# Designing a minibinder for a bacterial putative acyl carrier protein

The binder covers one helix of the target, a putative acyl carrier protein from bacteria, together with the loops at either end. The helix offers a strip of hydrophobic side chains bordered by polar ones, while the loops present charges and exposed backbone. The binder is an 81-residue miniprotein with three helices. All structures and binding outcomes here are computed, not measured.

Target sequence: MELHERLEALFREVFDDERLVLTDETTARDISKWDSLAHINLMFSLEQAFGVRFKGNELADMKNIGELKAFLQAQQLR

Starting binder: SLRRFRGKVRELRKVLRDLLESGDISEELSEAANRHIDEGVELAKRAPEDPELARQAQETSRLIDAIVSRWNALQAAAANN

This is the structural model for those sequences.
Amino acid sequence: MELHERLEALFREVFDDERLVLTDETTARDISKWDSLAHINLMFSLEQAFGVRFKGNELADMKNIGELKAFLQAQQLR
Amino acid sequence: SLRRFRGKVRELRKVLRDLLESGDISEELSEAANRHIDEGVELAKRAPEDPELARQAQETSRLIDAIVSRWNALQAAAANN
């Protein structure tokens, strides 16, 4: 499954929204349900699905989904 | 049930404390999450009076359950390594 499709499915599950659509320009502000608890839930879900680890404000500091994809791709190379 | 909700809140506060101590989340995120929890407790207190507040409290309860469940799974995996 392509990375974008994996992220979209994961976000739909985390935010309980089967109609959620991601683009590379999507930001946290574009997702109204993305509050502090949802953020932590998303963080764990991403760590579990992709074998990555976020620290501090690392996830929150990403400007959009495009930056998240770049991070995940870099981690999968090592 | 307010008692059951408060139990979930105590579990989540412990998780947040551990995440903050390990550096997995920032102090800012921890504080925002604790504020969200405080609001959830207030919603749960008023839930018998108002179905919309009950729905909102249930949504918060679902988020708490998801976080605690994933934390417990991560801890179990770490113990097996």

Each round edits the template, meaning the best design so far, and is judged against it. The starting binder is the first template.

1. Binder Arg70, on helix 3, hydrogen-bonds to target Asn41 and Ser45 and rests against Phe44. What is the verdict on Arg70 to Lys? Strongly detrimental, by prediction. No reliable complex emerges, and the template stays. Lysine is shorter and offers fewer hydrogen-bonding options, which may matter in this particular sequence context.

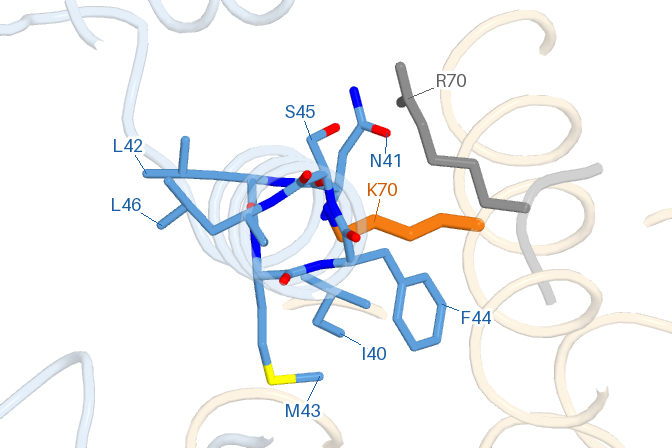
Binder Arg70 to Lys near target Asn41, Phe44 and Ser45, with the old side chain gray, the new one orange and target residues blue. Throughout, dashed lines are the polar contacts of just the one model drawn; the discussion ignores those that don't recur across predictions.

2. Binder Ile64, on helix 3, only grazes target Leu37. Should Ile64 to His bind worse than the template? Yes, it is predicted to bind far worse and is set aside. The model cannot place this variant with confidence. So slight a contact explains little, but a polar ring may disturb the binder's own packing.

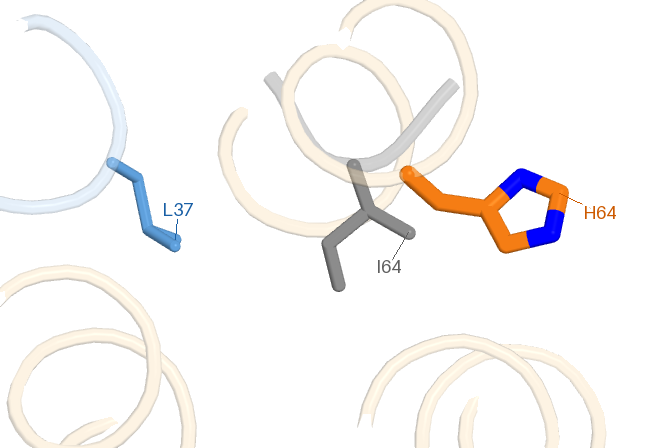
Binder Ile64 to His beside target Leu37.

3. Binder Leu19, on helix 1, touches target Phe44, while binder His36, on helix 2, lies against target Asp35 and Leu37. Judge Leu19 to Tyr with His36 to Trp: does binding drop? Yes, predicted binding drops steeply, and the template stands. No dependable pose results. Either larger ring could crowd the interface, but their effects cannot be separated here.

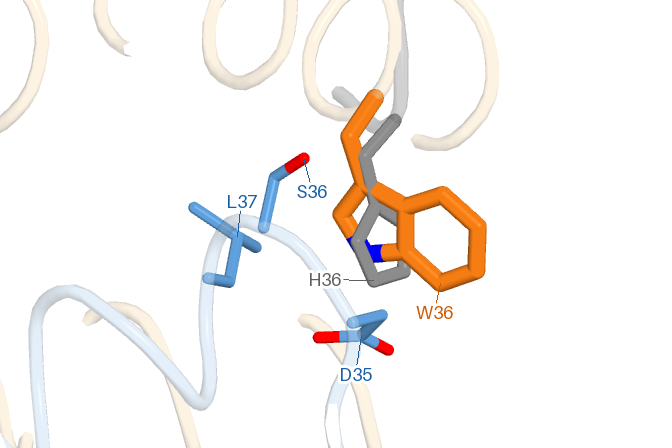
Binder His36 to Trp with target Asp35, Ser36 and Leu37.

4. Binder Leu16, on helix 1, makes marginal contact with target Ile40. Does the design bind better with Leu16 to Lys? No, it is modelled as much worse, so leucine stays. The docking becomes uncertain, perhaps because a charge sits poorly among the hydrophobic side chains behind the binding face.

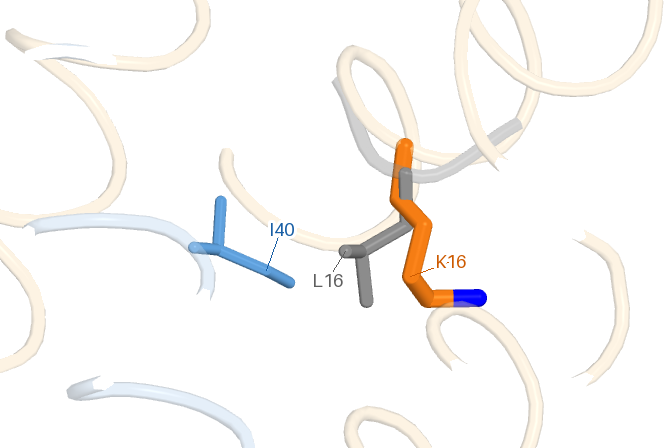
Binder Leu16 to Lys beside target Ile40.

5. Binder Asp24, in the loop after helix 1, forms a salt bridge with target Lys55. Is binding preserved with Asp24 to Tyr? Yes, predicted binding is essentially preserved, and the template is unchanged. The tyrosine lies against target Met43 and Arg53 and hydrogen-bonds to the latter. Elsewhere, binder Arg70 gains a hydrogen bond to target Gln48, and binder Ile67 loses contact with target Phe44. The gains seem to offset that loss and the missing salt bridge.

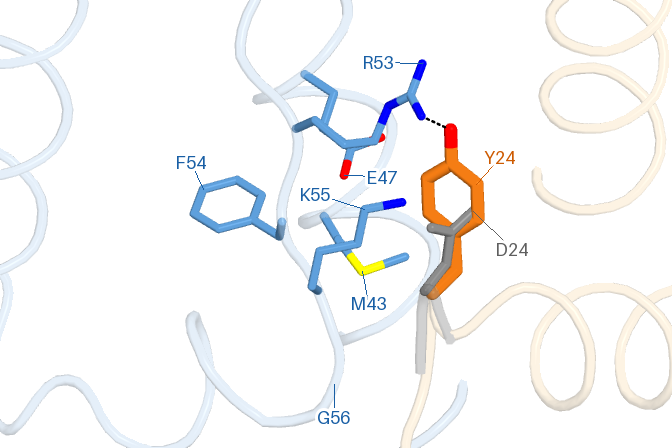
Binder Asp24 to Tyr among target Met43, Arg53 and Lys55.

6. Binder Ile25, in the same loop, touches target Met43, and binder Ile67, on helix 3, nestles among target Leu37, Ile40, Asn41 and Phe44. What happens with Ile25 to Val plus Ile67 to Glu? Computed binding gets far weaker, and neither edit is kept. No convincing complex forms. Burying a carboxylate against the hydrophobic strip is a plausible cause, although the smaller valine may contribute.

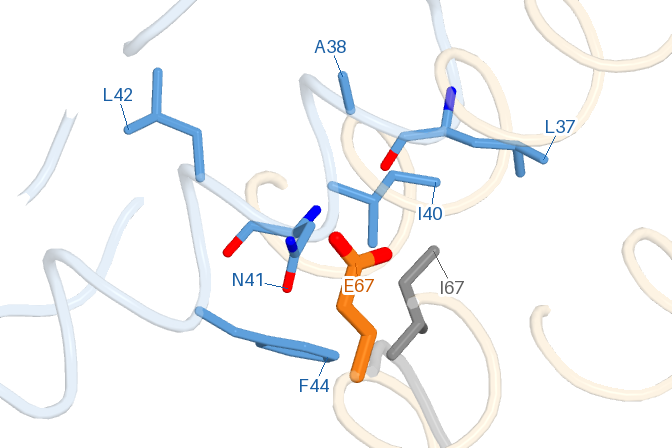
Binder Ile67 to Glu with target Leu37, Ile40, Asn41 and Phe44.

7. Binder Leu19 leans on target Phe44. What is the verdict on Leu19 to Phe alone? Severely detrimental in the prediction, so leucine remains. The binder's placement is no longer trustworthy. An aromatic ring may be too bulky or rigid here, which would also fit the tyrosine variant of round 3.

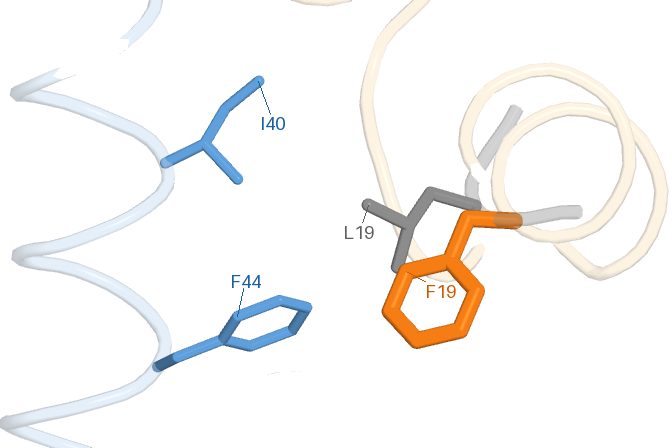
Binder Leu19 to Phe near target Ile40 and Phe44.

8. In the binder's loop, Gly23 shares a backbone hydrogen bond with target Gly56, while Ser26 touches that glycine and hydrogen-bonds to target Asn57. Should Gly23 to Ser with Ser26 to His bind worse than the template? Yes, far worse binding is expected, and the pair is dropped. The model settles on no clear pose. The turn may need glycine's flexibility, or histidine may not fit where serine does.

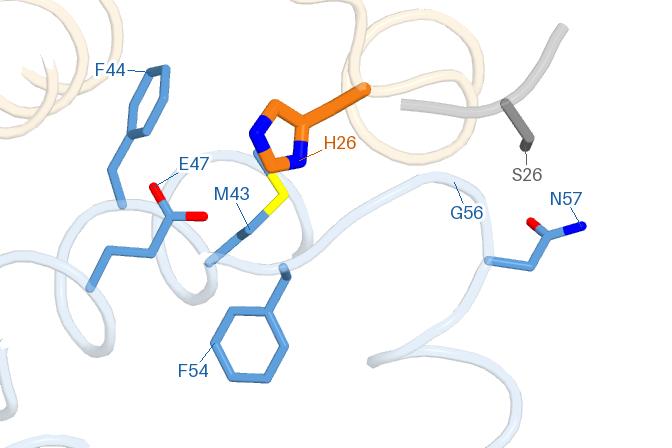
Binder Ser26 to His near target Phe54, Gly56 and Asn57.

9. Binder Ala33, on helix 2, makes a backbone hydrogen bond to target Ser36. Judge Ala33 to Asp: does binding fall? Yes, it falls sharply in the model, and alanine stays. No reliable arrangement is found. The chains approach closely here, probably leaving too little room and water for a charged group.

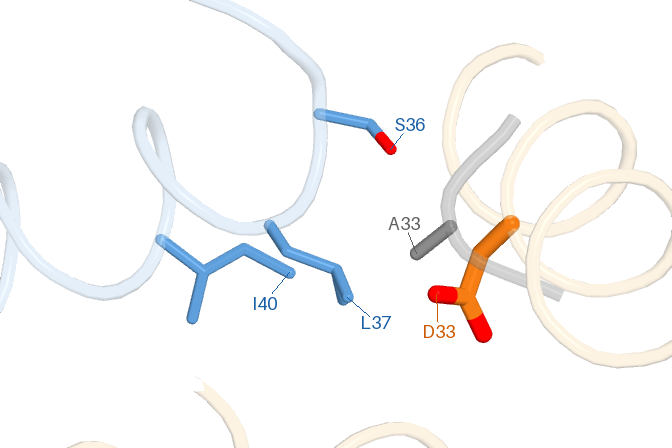
Binder Ala33 to Asp with target Ser36, Leu37 and Ile40.

10. Binder His36 sits against target Asp35 and Leu37, where the target helix begins. Does the design bind better with His36 to Glu? Yes, it is predicted to bind better and becomes the template. The glutamate retains those contacts and hydrogen-bonds to the backbone of target Ser36 and Leu37 and to the serine's side chain. Binder Ile37 now reaches target Leu37, while binder Ala32 loses its backbone bond to target Ser36. A helix's first turn exposes amide groups, so the carboxylate probably caps it, outweighing repulsion from nearby target Asp35.

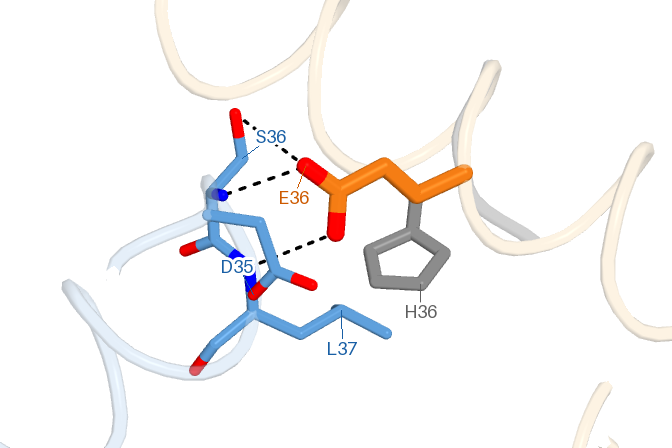
Binder His36 to Glu with target Asp35, Ser36 and Leu37.

11. Binder Leu43, on helix 2, has no consistent target contact, while binder Arg70 still bonds to target Asn41 and Ser45. Is binding preserved with Leu43 to Thr plus Arg70 to Lys? Preserved and improved, by prediction, and both edits enter the template. Thr43 likewise makes no lasting contact. Lys70 bonds to target Asn41 and lies along Phe44 and Ser45, without the serine hydrogen bond. Binder Asp24 gains a backbone bond to target Gly56, binder Leu74 reaches target Gln48, and binder Glu59 is no longer near the like-charged target Asp16. Since lysine fares badly in round 1, context evidently matters, but the contacts do not show whether binder Thr43, Glu36 or both make the difference.

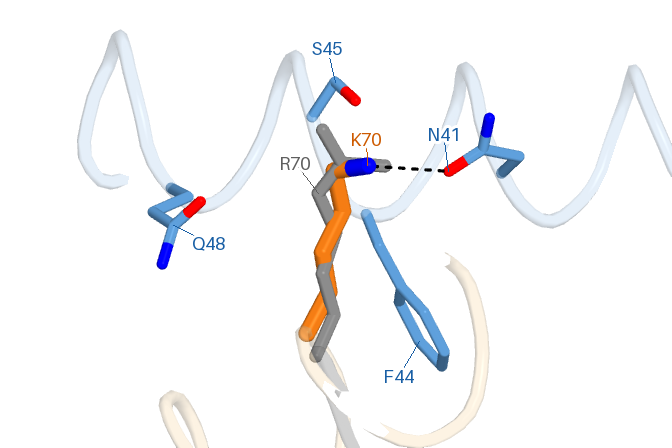
Binder Arg70 to Lys with target Asn41, Phe44, Ser45 and Gln48.

12. Binder Glu36 hydrogen-bonds to target Ser36 and Leu37. What happens if we go with Glu36 to Phe? Modelled binding weakens greatly, so glutamate is retained. The pose is left in doubt. A phenyl ring cannot cap the helix and may crowd it, as the tryptophan of round 3 might.

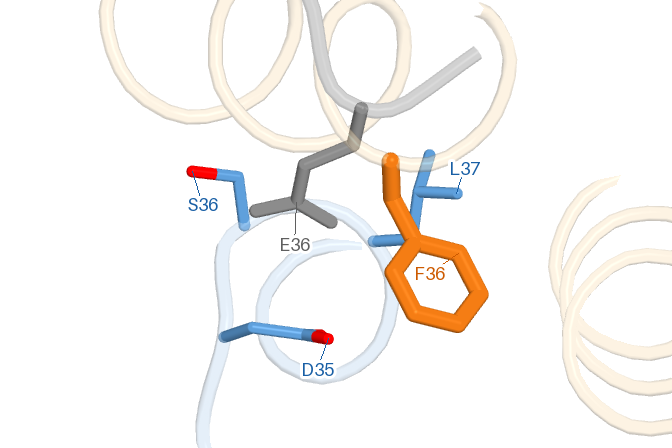
Binder Glu36 to Phe with target Asp35, Ser36 and Leu37.

13. Binder Trp71, on helix 3, presses against target Phe44. What is the verdict on Trp71 to Tyr? Beneficial in the prediction, and the edit joins the template. Tyrosine touches the same target residue, so the contacts do not explain the gain. The smaller ring may simply fit more comfortably.

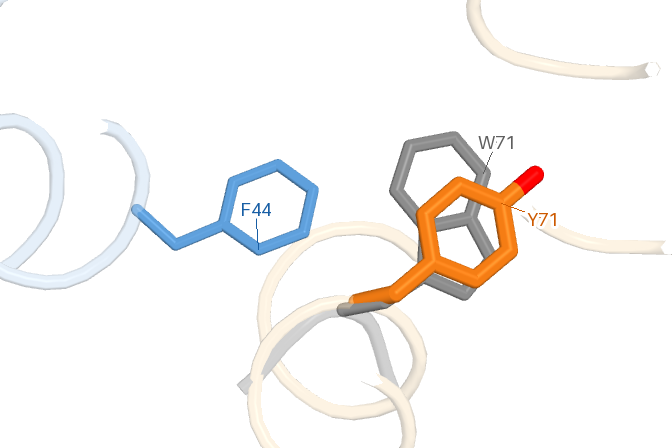
Binder Trp71 to Tyr beside target Phe44.

14. Binder Leu53, on helix 3, makes no sustained contact with the target. Should Leu53 to Ala bind worse than the template? No, it is expected to bind about the same, and the template stays. Alanine is also away from the interface, which probably explains the indifference.

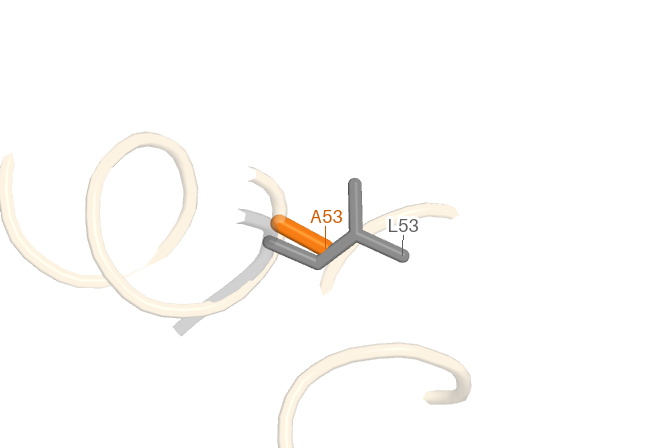
Binder Leu53 to Ala, with no target residue near enough to draw.

15. Binder Leu74, on helix 3, touches target Phe44 and Gln48. Judge Leu74 to Phe: does binding drop? No, computed binding holds steady, though the edit is not adopted. The ring keeps both contacts and adds target Glu47, while binder Glu59 again approaches target Asp16. This edge of the interface appears to have room for bulk without rewarding it.

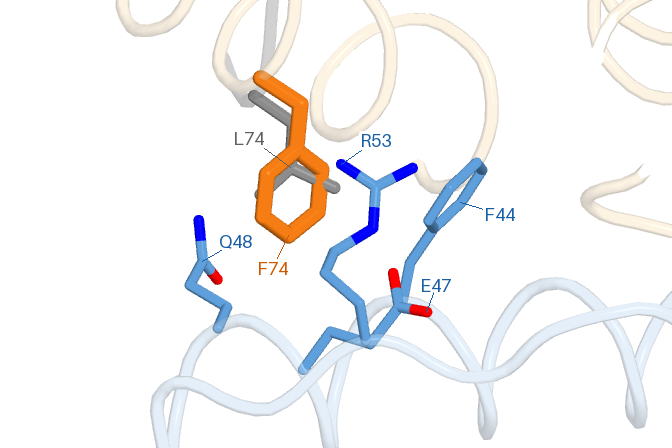
Binder Leu74 to Phe near target Phe44, Glu47 and Gln48.

16. Binder Lys70 hydrogen-bonds to target Asn41 and runs along Phe44, Ser45 and Gln48. Does the design bind better with Lys70 to Met? No, it is predicted to be far worse, and lysine stays. No credible complex results. Methionine has similar length but lacks the charged, hydrogen-donating tip of lysine and arginine, suggesting that packing alone is insufficient.

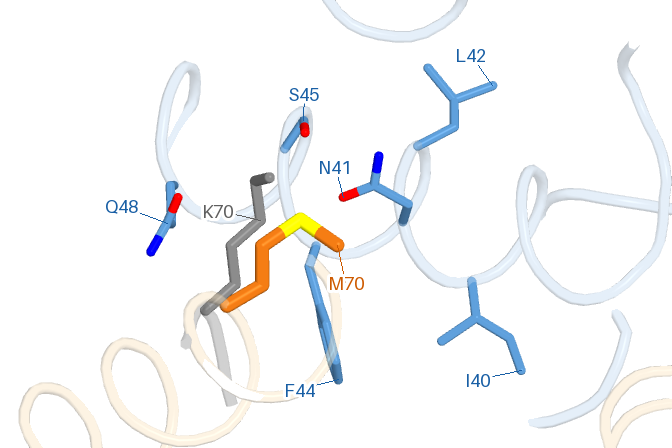
Binder Lys70 to Met with target Asn41, Phe44, Ser45 and Gln48.

17. Binder Leu12, on helix 1, touches target Leu37, and binder Leu63, on helix 3, meets target Leu37, Ala38 and Asn41. Is binding preserved with Leu12 to Ala plus Leu63 to Met? No, predicted binding is greatly reduced, and the template stands. The binder has no well-defined placement. The pair may loosen the pocket around target Leu37, though neither edit can be blamed alone.

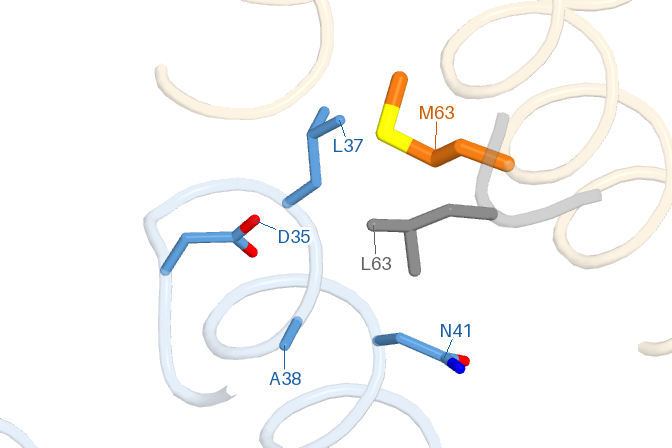
Binder Leu63 to Met with target Leu37, Ala38 and Asn41.

The best design overall comes from round 13 and carries His36 to Glu, Leu43 to Thr, Arg70 to Lys and Trp71 to Tyr. It is predicted to bind far better than the start, with a confidently modelled interface.

Final binder: SLRRFRGKVRELRKVLRDLLESGDISEELSEAANREIDEGVETAKRAPEDPELARQAQETSRLIDAIVSKYNALQAAAANN

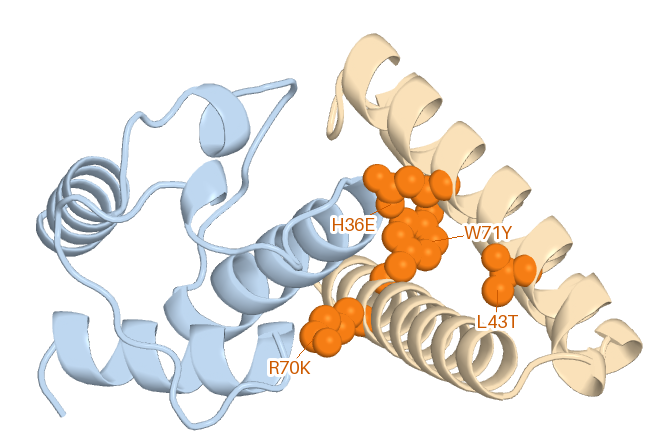
The final complex, with the target pale blue, the binder pale orange and side chains that differ from the start as orange spheres.

The predictions favor a binder that fits closely around the target's hydrophobic strip. Aliphatic binder residues Leu12, Ile37, Leu63 and Ile67 surround target Leu37, while binder Leu19, Ile67, Tyr71 and Leu74 enclose target Phe44, with tyrosine preferred to tryptophan at 71. Polar anchors complete the interface: glutamate at binder position 36 for the start of the target helix, a positive hydrogen-bond donor at 70 for target Asn41, and small loop residues at 23 and 26 for target Gly56 and Asn57. Lysine at 70 is supported only alongside binder Glu36 and Thr43.

Binder positions 24, 53 and 74 tolerate the replacements tried. The predictions argue against charge at 16 or 33, histidine at 64, phenylalanine at 19 or 36, and methionine at 70. Less certainly, because the evidence comes from paired edits, they also discourage a carboxylate at 67, larger residues at 23 and 26, and changes to the leucines at 12 and 63.